Side-chain swaps in a nanobody against Bifidobacterium ferrous iron transport protein A

The surface that this nanobody covered on ferrous iron transport protein A from Bifidobacterium consisted of several strands, a short acidic helix and neighboring loops. The strands offered both exposed backbone for hydrogen bonding and a patch of nonpolar side chains. All structures and binding outcomes here came from computation, not experiment.

Target sequence: MALPRQIPSGARVVVRVIEGVDPADGRTKFRDFVGHVLAWDGRTLELSRDAAANGSRPQQRVSIDADTIATLKPVPERPRVRP

Starting nanobody sequence: EVQLVESGGGVVQPGGSLRLSCAASGFPIGLYAMRWYRQAAGIERELIASITFLDITDYVDSVKGRFTISRDNSENTMYLQMNSLRAEDTGLYYCARRDPTGAYINRPPPPTKVYWGQGTLVTVSS

Predicted complex (target, then binder):
């Protein structure tokens, strides 16, 4: 699937990233990030990765090379809940 | 040593077809992200087609439907099939291997490493 030319800032997405290919066995490793788009210029996605819902991990800024993106899909916003 | 050698360029009339080859040595081509770029005179090198480790392809709008990137891992060779060629497709065509960088958390990514071939010239003119 081709990546869109424009993604609005603030859109909530799930991004599957290719972390690498092991040259010894050819196995592909993936990592998923869920968060809100900070910027997209067609080559680098800047993402505000959501904090874990249970509080175990804070919000993170993630810079993702577009060439490592296997999938990018919009996702619904979390329901707003007072923890 | 990583080497990329392009071939298949030439002179062709508008509407014609060419198939470019990119012979790779020093690495197995099927395990890396590979790209085709082109450079017309006086213009910066333009990414036109890409293929990921998962065989996911992408194209710049100006070549979609006319160009097809593929590879043959048994021959360690990538191809660019170019159909319905136009004068604006004239330029020097490069294949490239771009190493994946992944995602960087709370820090900027390092500069991307790209390995280039020497290029093969495509001229579309009557």

Residues are numbered sequentially along each chain, not by an antibody convention. In the starting design, the binder's CDR3 loop ran along a target strand, pairing its backbone with target Arg61 and Ser63. Binder Arg98 formed salt bridges with target Asp65 and Asp67, and binder Arg35 also paired with Asp67. In CDR2, binder Phe53 and Leu54 rested against target Ile18. Each design below was made from, and compared with, the best one so far, called the working design.

1. Swapping binder threonine 52 to arginine and alanine 103 to tyrosine greatly improved predicted binding. In CDR2, Thr52 had only grazed target Asp67, whereas Arg52 lay against it and hydrogen-bonded to the backbone of target Asp67 and Ile69. In CDR3, Ala103 had touched only target Phe33. Tyr103 spread across target Val17, Glu19, Arg31, Phe33, Val62 and Ile64, hydrogen-bonding to Glu19 and Arg31. Binder Leu31 lost its contact with target Val21. Both larger side chains plausibly filled unused space, though their contributions could not be separated. Both entered the working design.

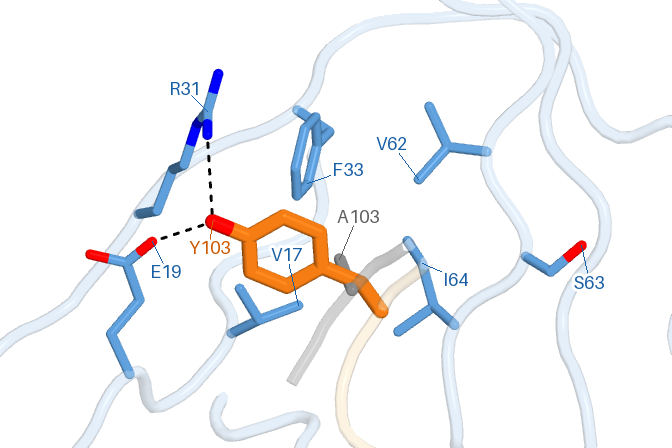
Alanine 103 to tyrosine, with the old side chain gray, the new one orange, and target Val17, Glu19, Arg31, Phe33, Val62, Ser63 and Ile64 blue. Here and below, any dashes link polar atoms that lie close in one sampled model; a bond that most other predictions lack is treated as absent in the text.

2. The design with binder alanine 33 swapped to arginine ranked worse. Both residues contacted target Asp67 from CDR1, but arginine gained no salt bridge, and binder Thr101 lost its backbone hydrogen bond to target Asp65. With binder Arg35, Arg52 and Arg98 already around target Asp67, another long, positive side chain may have crowded the site. Ala33 stayed.

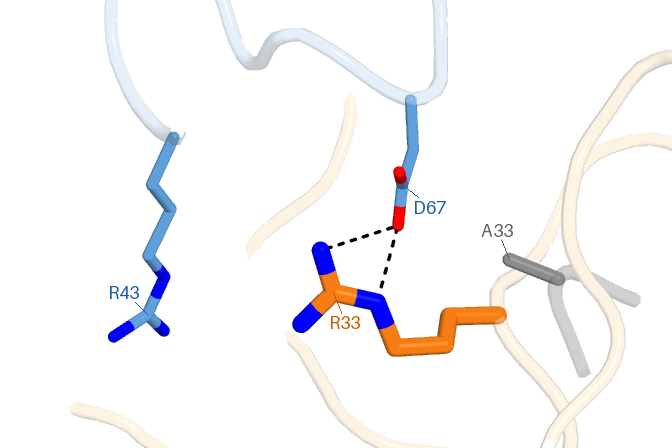
Alanine 33 to arginine, with target Arg43 and Asp67.

3. Predicted binding was essentially unchanged by swapping binder isoleucine 56 to methionine. Either CDR2 side chain only brushed target Met1, Ile69 and Ala70, although binder Arg52 gained a contact with target Leu3. One nonpolar residue apparently served as well as the other at this loose edge, and Ile56 was retained.

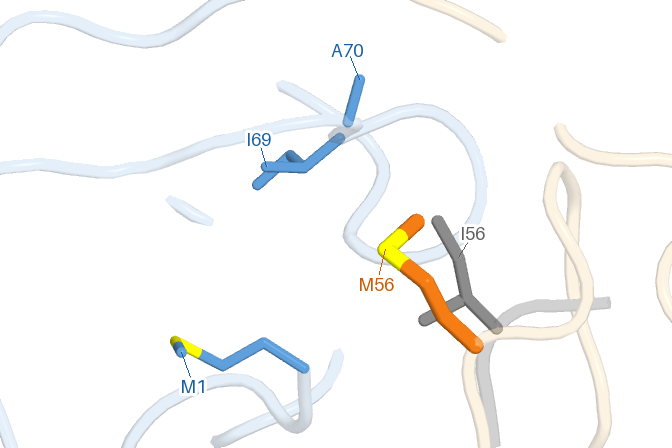
Isoleucine 56 to methionine, near target Met1, Ile69 and Ala70.

4. A design combining binder leucine 54 to isoleucine with tyrosine 104 to asparagine ranked about the same. Leu54 had no stable target contact in the working design, while Ile54 reached target Ile18. Asn104 kept the main-chain hydrogen bond that Tyr104 had made with target Ser63, a bond that needs no particular side chain. Binder Pro100 also gained contact with target Asp65. These additions brought no net advantage, and neither swap was kept.

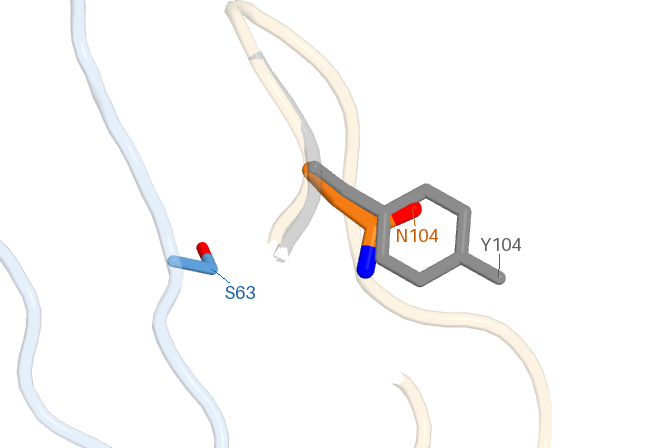
Tyrosine 104 to asparagine, beside target Ser63.

5. Swapping binder arginine 98 to lysine left predicted binding about the same. Lys98 preserved the salt bridges to target Asp65 and Asp67, leaned against Asp67, and avoided arginine's close approach to the like-charged target Arg43. Binder Arg52 gained contact with target Leu3. Positive charge seemed to matter more than the group that carried it. The working design kept Arg98.

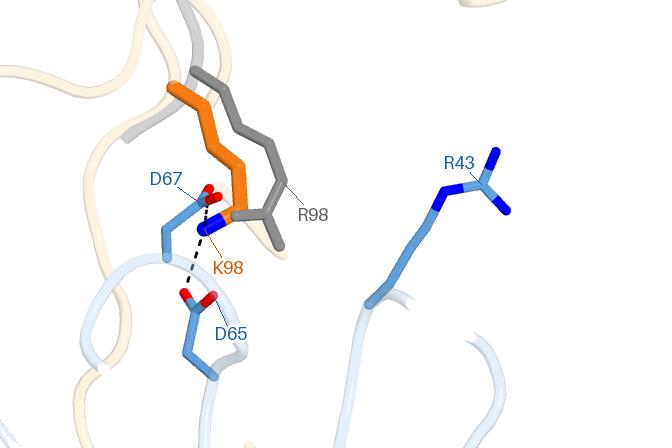
Arginine 98 to lysine, with target Arg43, Asp65 and Asp67.

6. When binder glycine 102 was swapped to glutamine, predicted binding was reduced. Gln102 retained glycine's main-chain hydrogen bond with target Asp65 and added a bond to the backbone of target Glu19. The contacts did not explain the decline, a reminder that an extra hydrogen bond need not be a net gain. Gly102 remained.

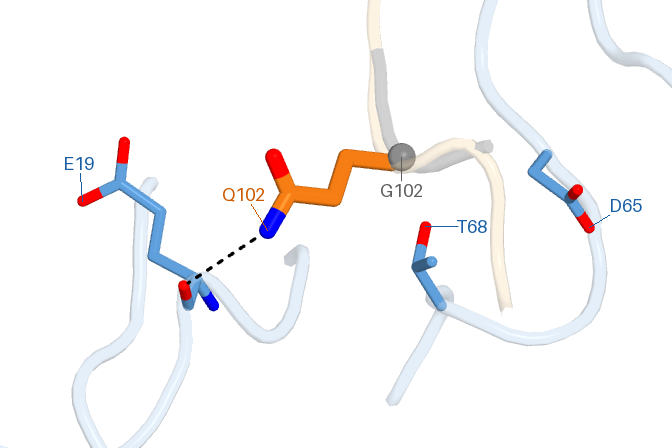
Glycine 102 to glutamine, with target Glu19, Asp65 and Thr68.

7. The swap of binder tyrosine 103 to tryptophan made little difference to the ranking. Trp103 still covered target Arg31, Phe33, Val62 and Ile64 and hydrogen-bonded to Glu19, but lacked tyrosine's contact with Val17 and its bond to Arg31. Binder Ile105 lost contact with target Val62, as did binder Asn106 with target Gln60. The patch appeared to accept a larger aromatic ring without rewarding it, and Tyr103 stayed.

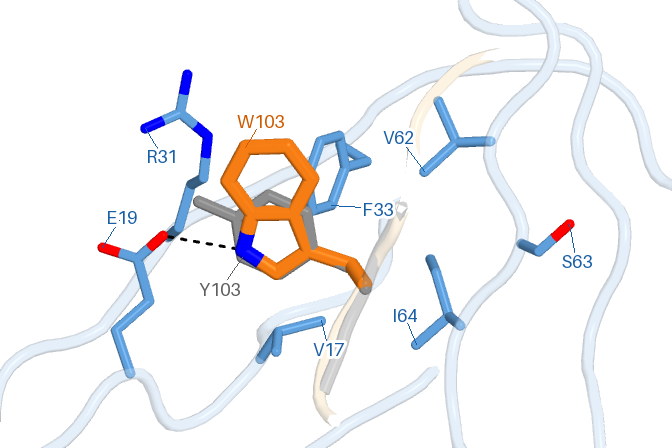
Tyrosine 103 to tryptophan, among target Val17, Glu19, Arg31, Phe33, Val62 and Ile64.

8. With binder tyrosine 104 swapped to histidine, the design ranked better. Both residues made the same backbone-to-backbone hydrogen bond with target Ser63, so the contacts offered no explanation. An effect on the shape of the loop was possible but unproven. His104 was carried forward.

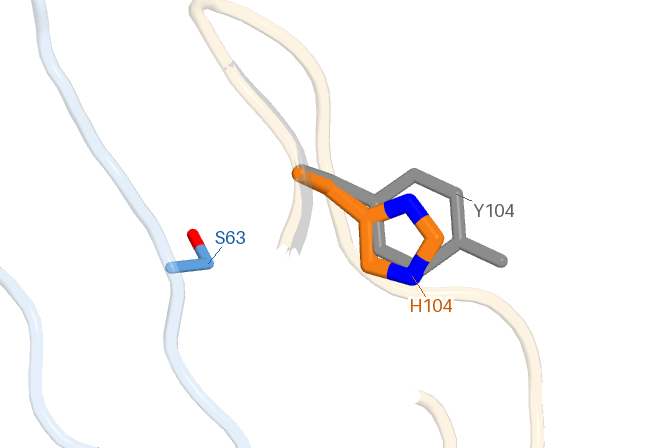
Tyrosine 104 to histidine, beside target Ser63.

9. Swapping binder isoleucine 105 to glutamate sharply reduced predicted binding. Ile105 had nestled against target Gln60 and Val62. Glu105 kept the Val62 contact, lost Gln60 and formed salt bridges with target Arg31 and Arg49. Stripping water from a carboxylate is costly, and the new ion pairs probably did not repay the loss of a branched nonpolar side chain beside valine. Ile105 was retained.

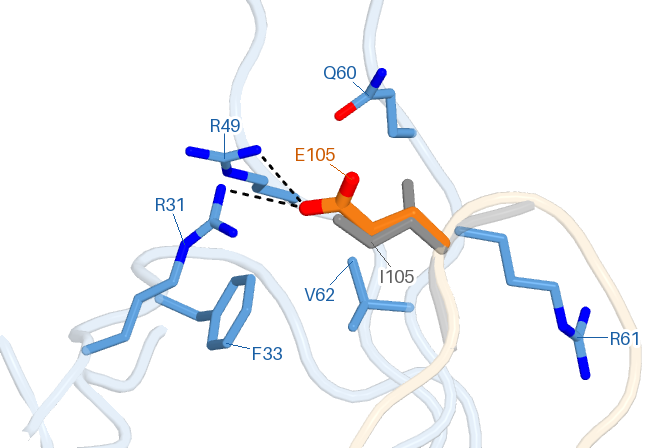
Isoleucine 105 to glutamate, with target Arg31, Phe33, Arg49, Gln60, Arg61 and Val62.

10. A design swapping binder glycine 102 to histidine ranked about level with the working design. His102 preserved the main-chain bond with target Asp65 and added contact with target Thr68. Because this bulky ring was tolerated, simple lack of room was an unlikely reason for the earlier glutamine result. Gly102 was kept.

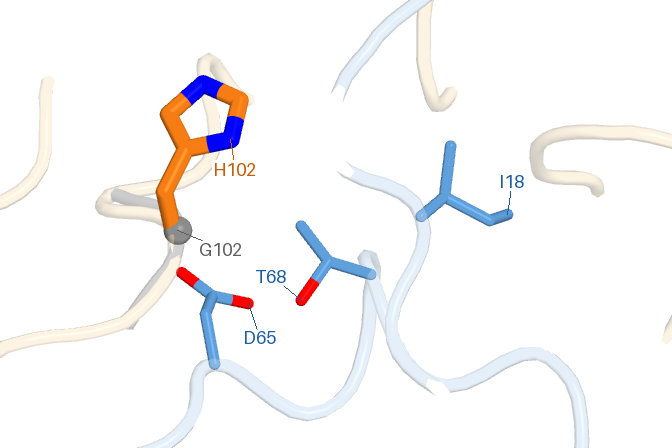
Glycine 102 to histidine, near target Ile18, Asp65 and Thr68.

11. Binder leucine 54 was swapped to serine, and predicted binding was reduced. Leu54 had made only glancing contact with target Ala70, and Ser54 made no lasting contact at all. Nearby, binder Arg52 gained a salt bridge with target Asp67 but lost its hydrogen bond to the backbone of target Ile69. Since isoleucine had been tolerated in design 4, nonpolar bulk here may have helped to seat CDR2. Leu54 stayed.

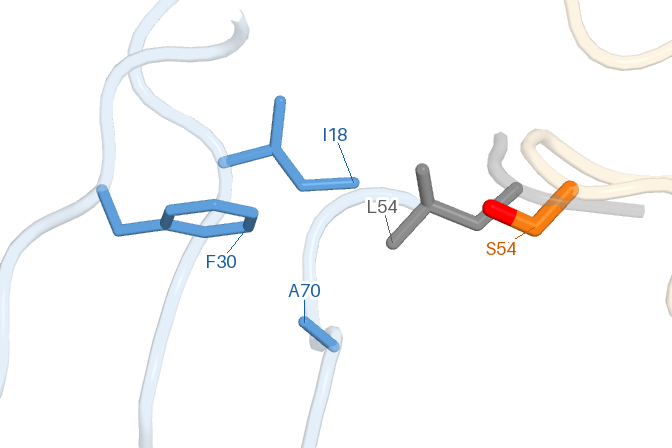
Leucine 54 to serine, with target Ile18, Phe30 and Ala70.

12. The swap of binder proline 100 to histidine improved predicted binding. Pro100 had rested on target Asp67 and Thr68, whereas His100 lay against Asp65 and Thr68. Binder Arg52 also regained a hydrogen bond to the backbone of target Asp67, first seen in design 1. A polar ring may have suited this acidic region, or removing proline's backbone constraint may have let the loop settle. His100 joined the working design.

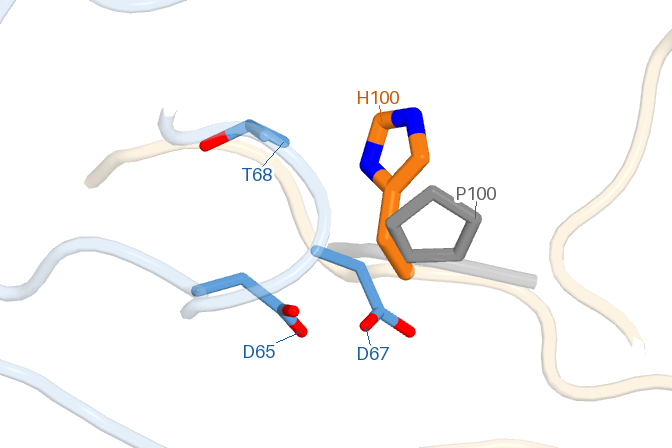
Proline 100 to histidine, with target Asp65, Asp67 and Thr68.

13. Swapping binder histidine 104 to lysine together with threonine 112 to glycine gave a design that ranked far worse. Lys104 maintained backbone pairing with target Ser63, while Gly112 lost threonine's faint contact with target Asp65. Binder His100 shifted from target Asp65 to Asp67, binder Arg52 lost its bond to the Asp67 backbone, and binder Asn106 parted from target Gln60. These scattered changes suggested a disturbed loop, whether from lysine's charge, glycine's flexibility or both. Neither swap was kept.

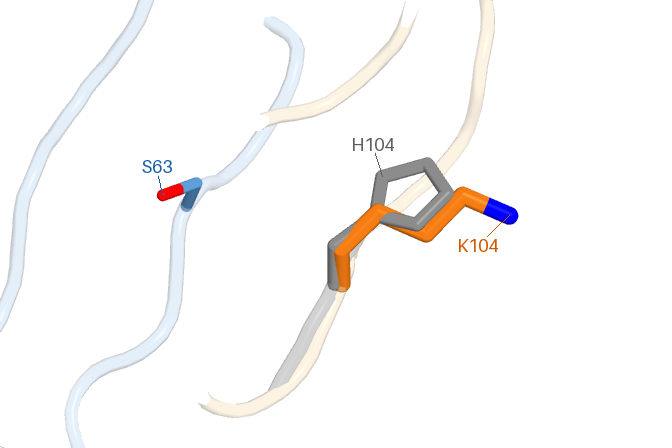
Histidine 104 to lysine, beside target Ser63.

14. Swapping binder asparagine 106 to aspartate left predicted binding effectively unchanged. The two side chains have nearly the same shape, and Asp106 reproduced both the contact with target Gln60 and the hydrogen bonding to the backbone of target Arg61. Binder Arg98 no longer sat close to target Arg43, with no evident benefit. Asn106 remained.

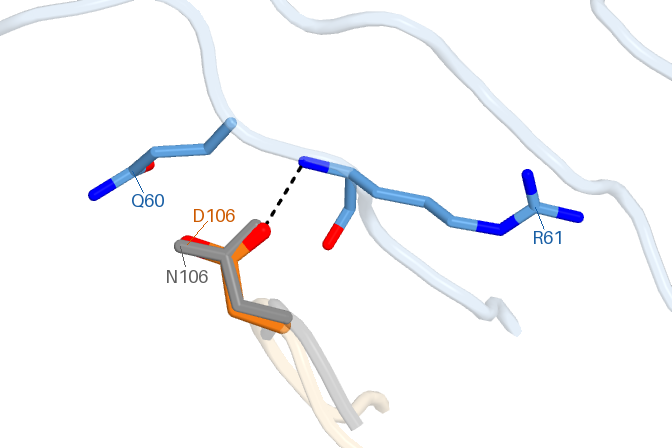
Asparagine 106 to aspartate, alongside target Gln60 and Arg61.

15. When binder proline 109 was swapped to arginine, the design ranked far worse. Pro109 had sat against target Ser63. Arg109 extended over target Ser63, Ile64 and Asp65, hydrogen-bonded to target Thr44 and formed a salt bridge with Asp65. These richer contacts did not account for the result. Proline's rigid ring may have supported the shape of CDR3 in a way that a flexible arginine could not. Pro109 was retained.

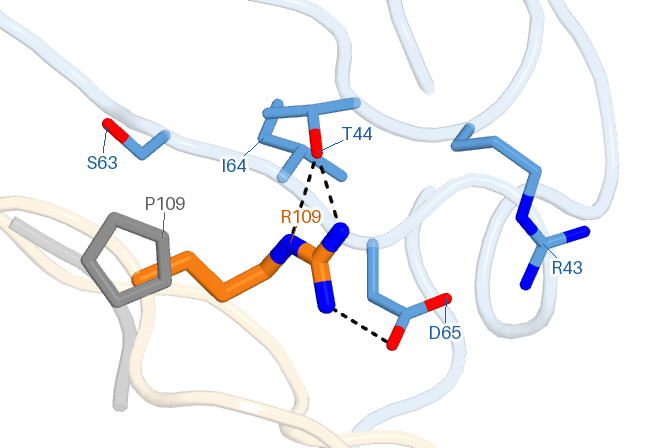
Proline 109 to arginine, with target Arg43, Thr44, Ser63, Ile64 and Asp65.

16. The paired swaps of binder arginine 52 to valine and threonine 101 to serine greatly reduced predicted binding. Val52 still touched target Asp67 but could not replace arginine's hydrogen bonds to the backbone of target Ala66, Asp67 and Ile69. Ser101 kept threonine's hydroxyl group and its hydrogen bonding to target Asp65. Binder Arg98 was no longer close to target Arg43. The contacts pointed toward position 52, but neither swap was tested alone, and both were dropped.

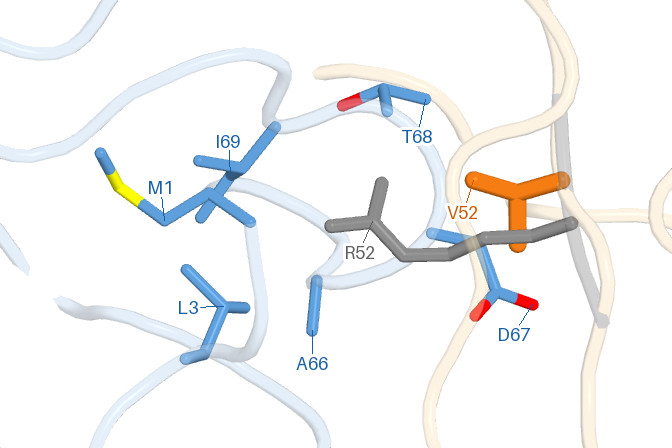
Arginine 52 to valine, with target Met1, Leu3, Ala66, Asp67, Thr68 and Ile69.

17. The design carrying binder tyrosine 59 to leucine ranked about the same. Tyr59, in CDR2, had hydrogen-bonded through its backbone to target Arg5, whereas Leu59 had no persistent target contact. The close approach of binder Arg98 to target Arg43 also disappeared. The peripheral bond seemed dispensable, though the working design kept Tyr59.

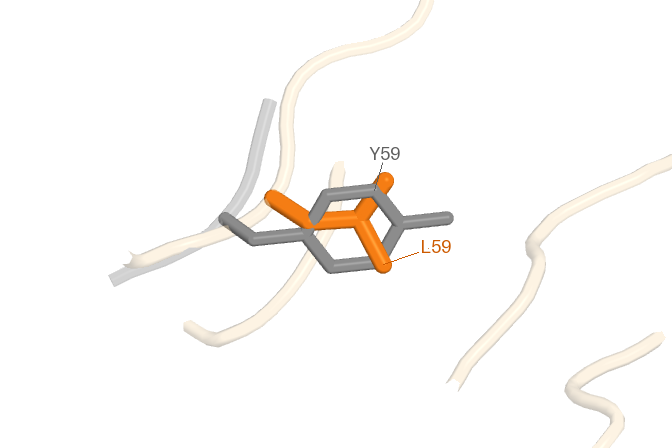
Tyrosine 59 to leucine, with no target residue near enough to be drawn.

18. After binder tyrosine 103 was swapped to phenylalanine, predicted binding was essentially unchanged. Phe103 covered the same target residues, Val17, Glu19, Arg31, Phe33, Val62 and Ile64, but without a hydroxyl it lost the hydrogen bonds to Glu19 and Arg31. Together with the tryptophan result, this suggested that aromatic coverage mattered more than those bonds. Tyr103 stayed.

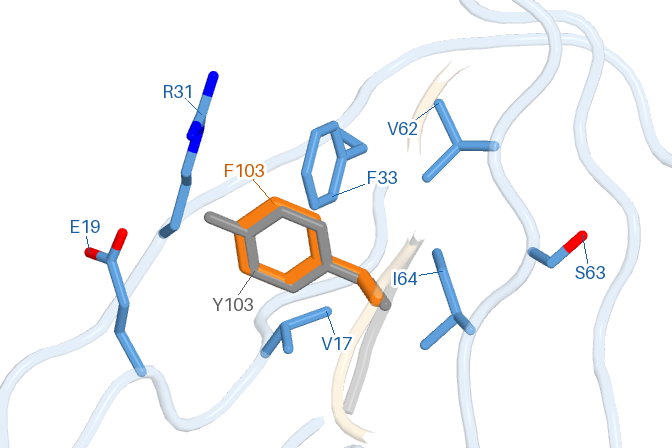
Tyrosine 103 to phenylalanine, among target Val17, Glu19, Arg31, Phe33, Val62 and Ile64.

19. A design combining binder threonine 101 to isoleucine with glycine 102 to threonine ranked far worse. Thr101 had hydrogen-bonded to target Asp65 through both backbone and side chain, while Ile101 scarcely reached it. Thr102 kept the main-chain bond with Asp65, touched target Glu19 and added a backbone hydrogen bond to target Thr68. Binder Leu31 and Arg52 gained contacts with target Val21 and Leu3, respectively, but binder Asp61 lost its salt bridge with target Arg5. Depriving target Asp65 of a hydroxyl partner was a plausible cause, although the swap at 102 could also have contributed. Neither was carried forward.

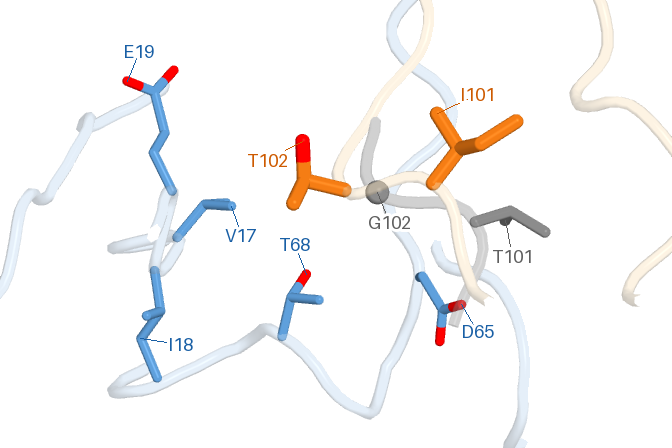
Threonine 101 to isoleucine and glycine 102 to threonine, with target Val17, Ile18, Glu19, Asp65 and Thr68.

The best design overall was design 12, which carried threonine 52 to arginine, proline 100 to histidine, alanine 103 to tyrosine and tyrosine 104 to histidine. It ranked far better than the start, and its interface was predicted with confidence.

Final nanobody sequence: EVQLVESGGGVVQPGGSLRLSCAASGFPIGLYAMRWYRQAAGIERELIASIRFLDITDYVDSVKGRFTISRDNSENTMYLQMNSLRAEDTGLYYCARRDHTGYHINRPPPPTKVYWGQGTLVTVSS

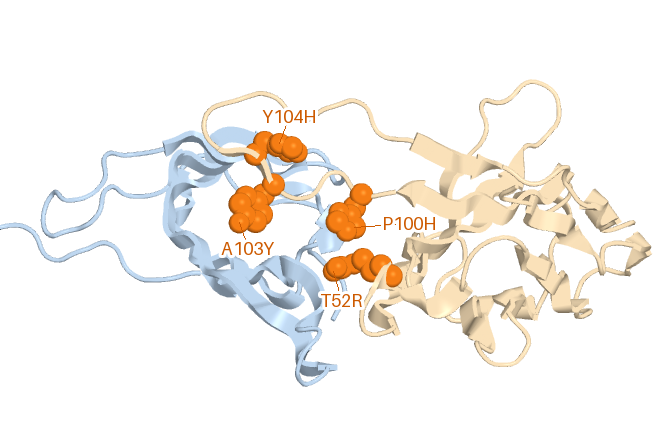
The whole final complex, with the target pale blue, the binder pale orange and the side chains that differ from the start as orange spheres.

Along the target's strands, the predictions favored a CDR3 that paired its backbone with target Arg61, Ser63 and Asp65 and covered the adjoining nonpolar patch. This went with an aromatic ring at binder position 103, where tyrosine, phenylalanine and tryptophan ranked alike, nonpolar isoleucine at 105 and proline at 109. Histidine was favored at binder positions 100 and 104, though the reason at 104 remained unclear.

Around the target's acidic Asp65 and Asp67, the favored binder supplied Arg35, a positive arginine or lysine at 98, a small hydroxyl-bearing residue at 101 and an arginine at 52 reaching the target backbone. The evidence for 52 and 101 came only from paired swaps. Nonpolar bulk was preferred at binder position 54, while 56, 59 and 106 tolerated the alternatives tried.

The predictions argued against giving the binder arginine at 33 or 109, serine at 54, glutamine at 102 or glutamate at 105, and against the pairs Lys104 with Gly112, Val52 with Ser101, and Ile101 with Thr102. Several of these added hydrogen bonds or salt bridges and still ranked worse, so new polar contacts appeared to be a poor trade wherever they risked nonpolar fit or the shape of the loop.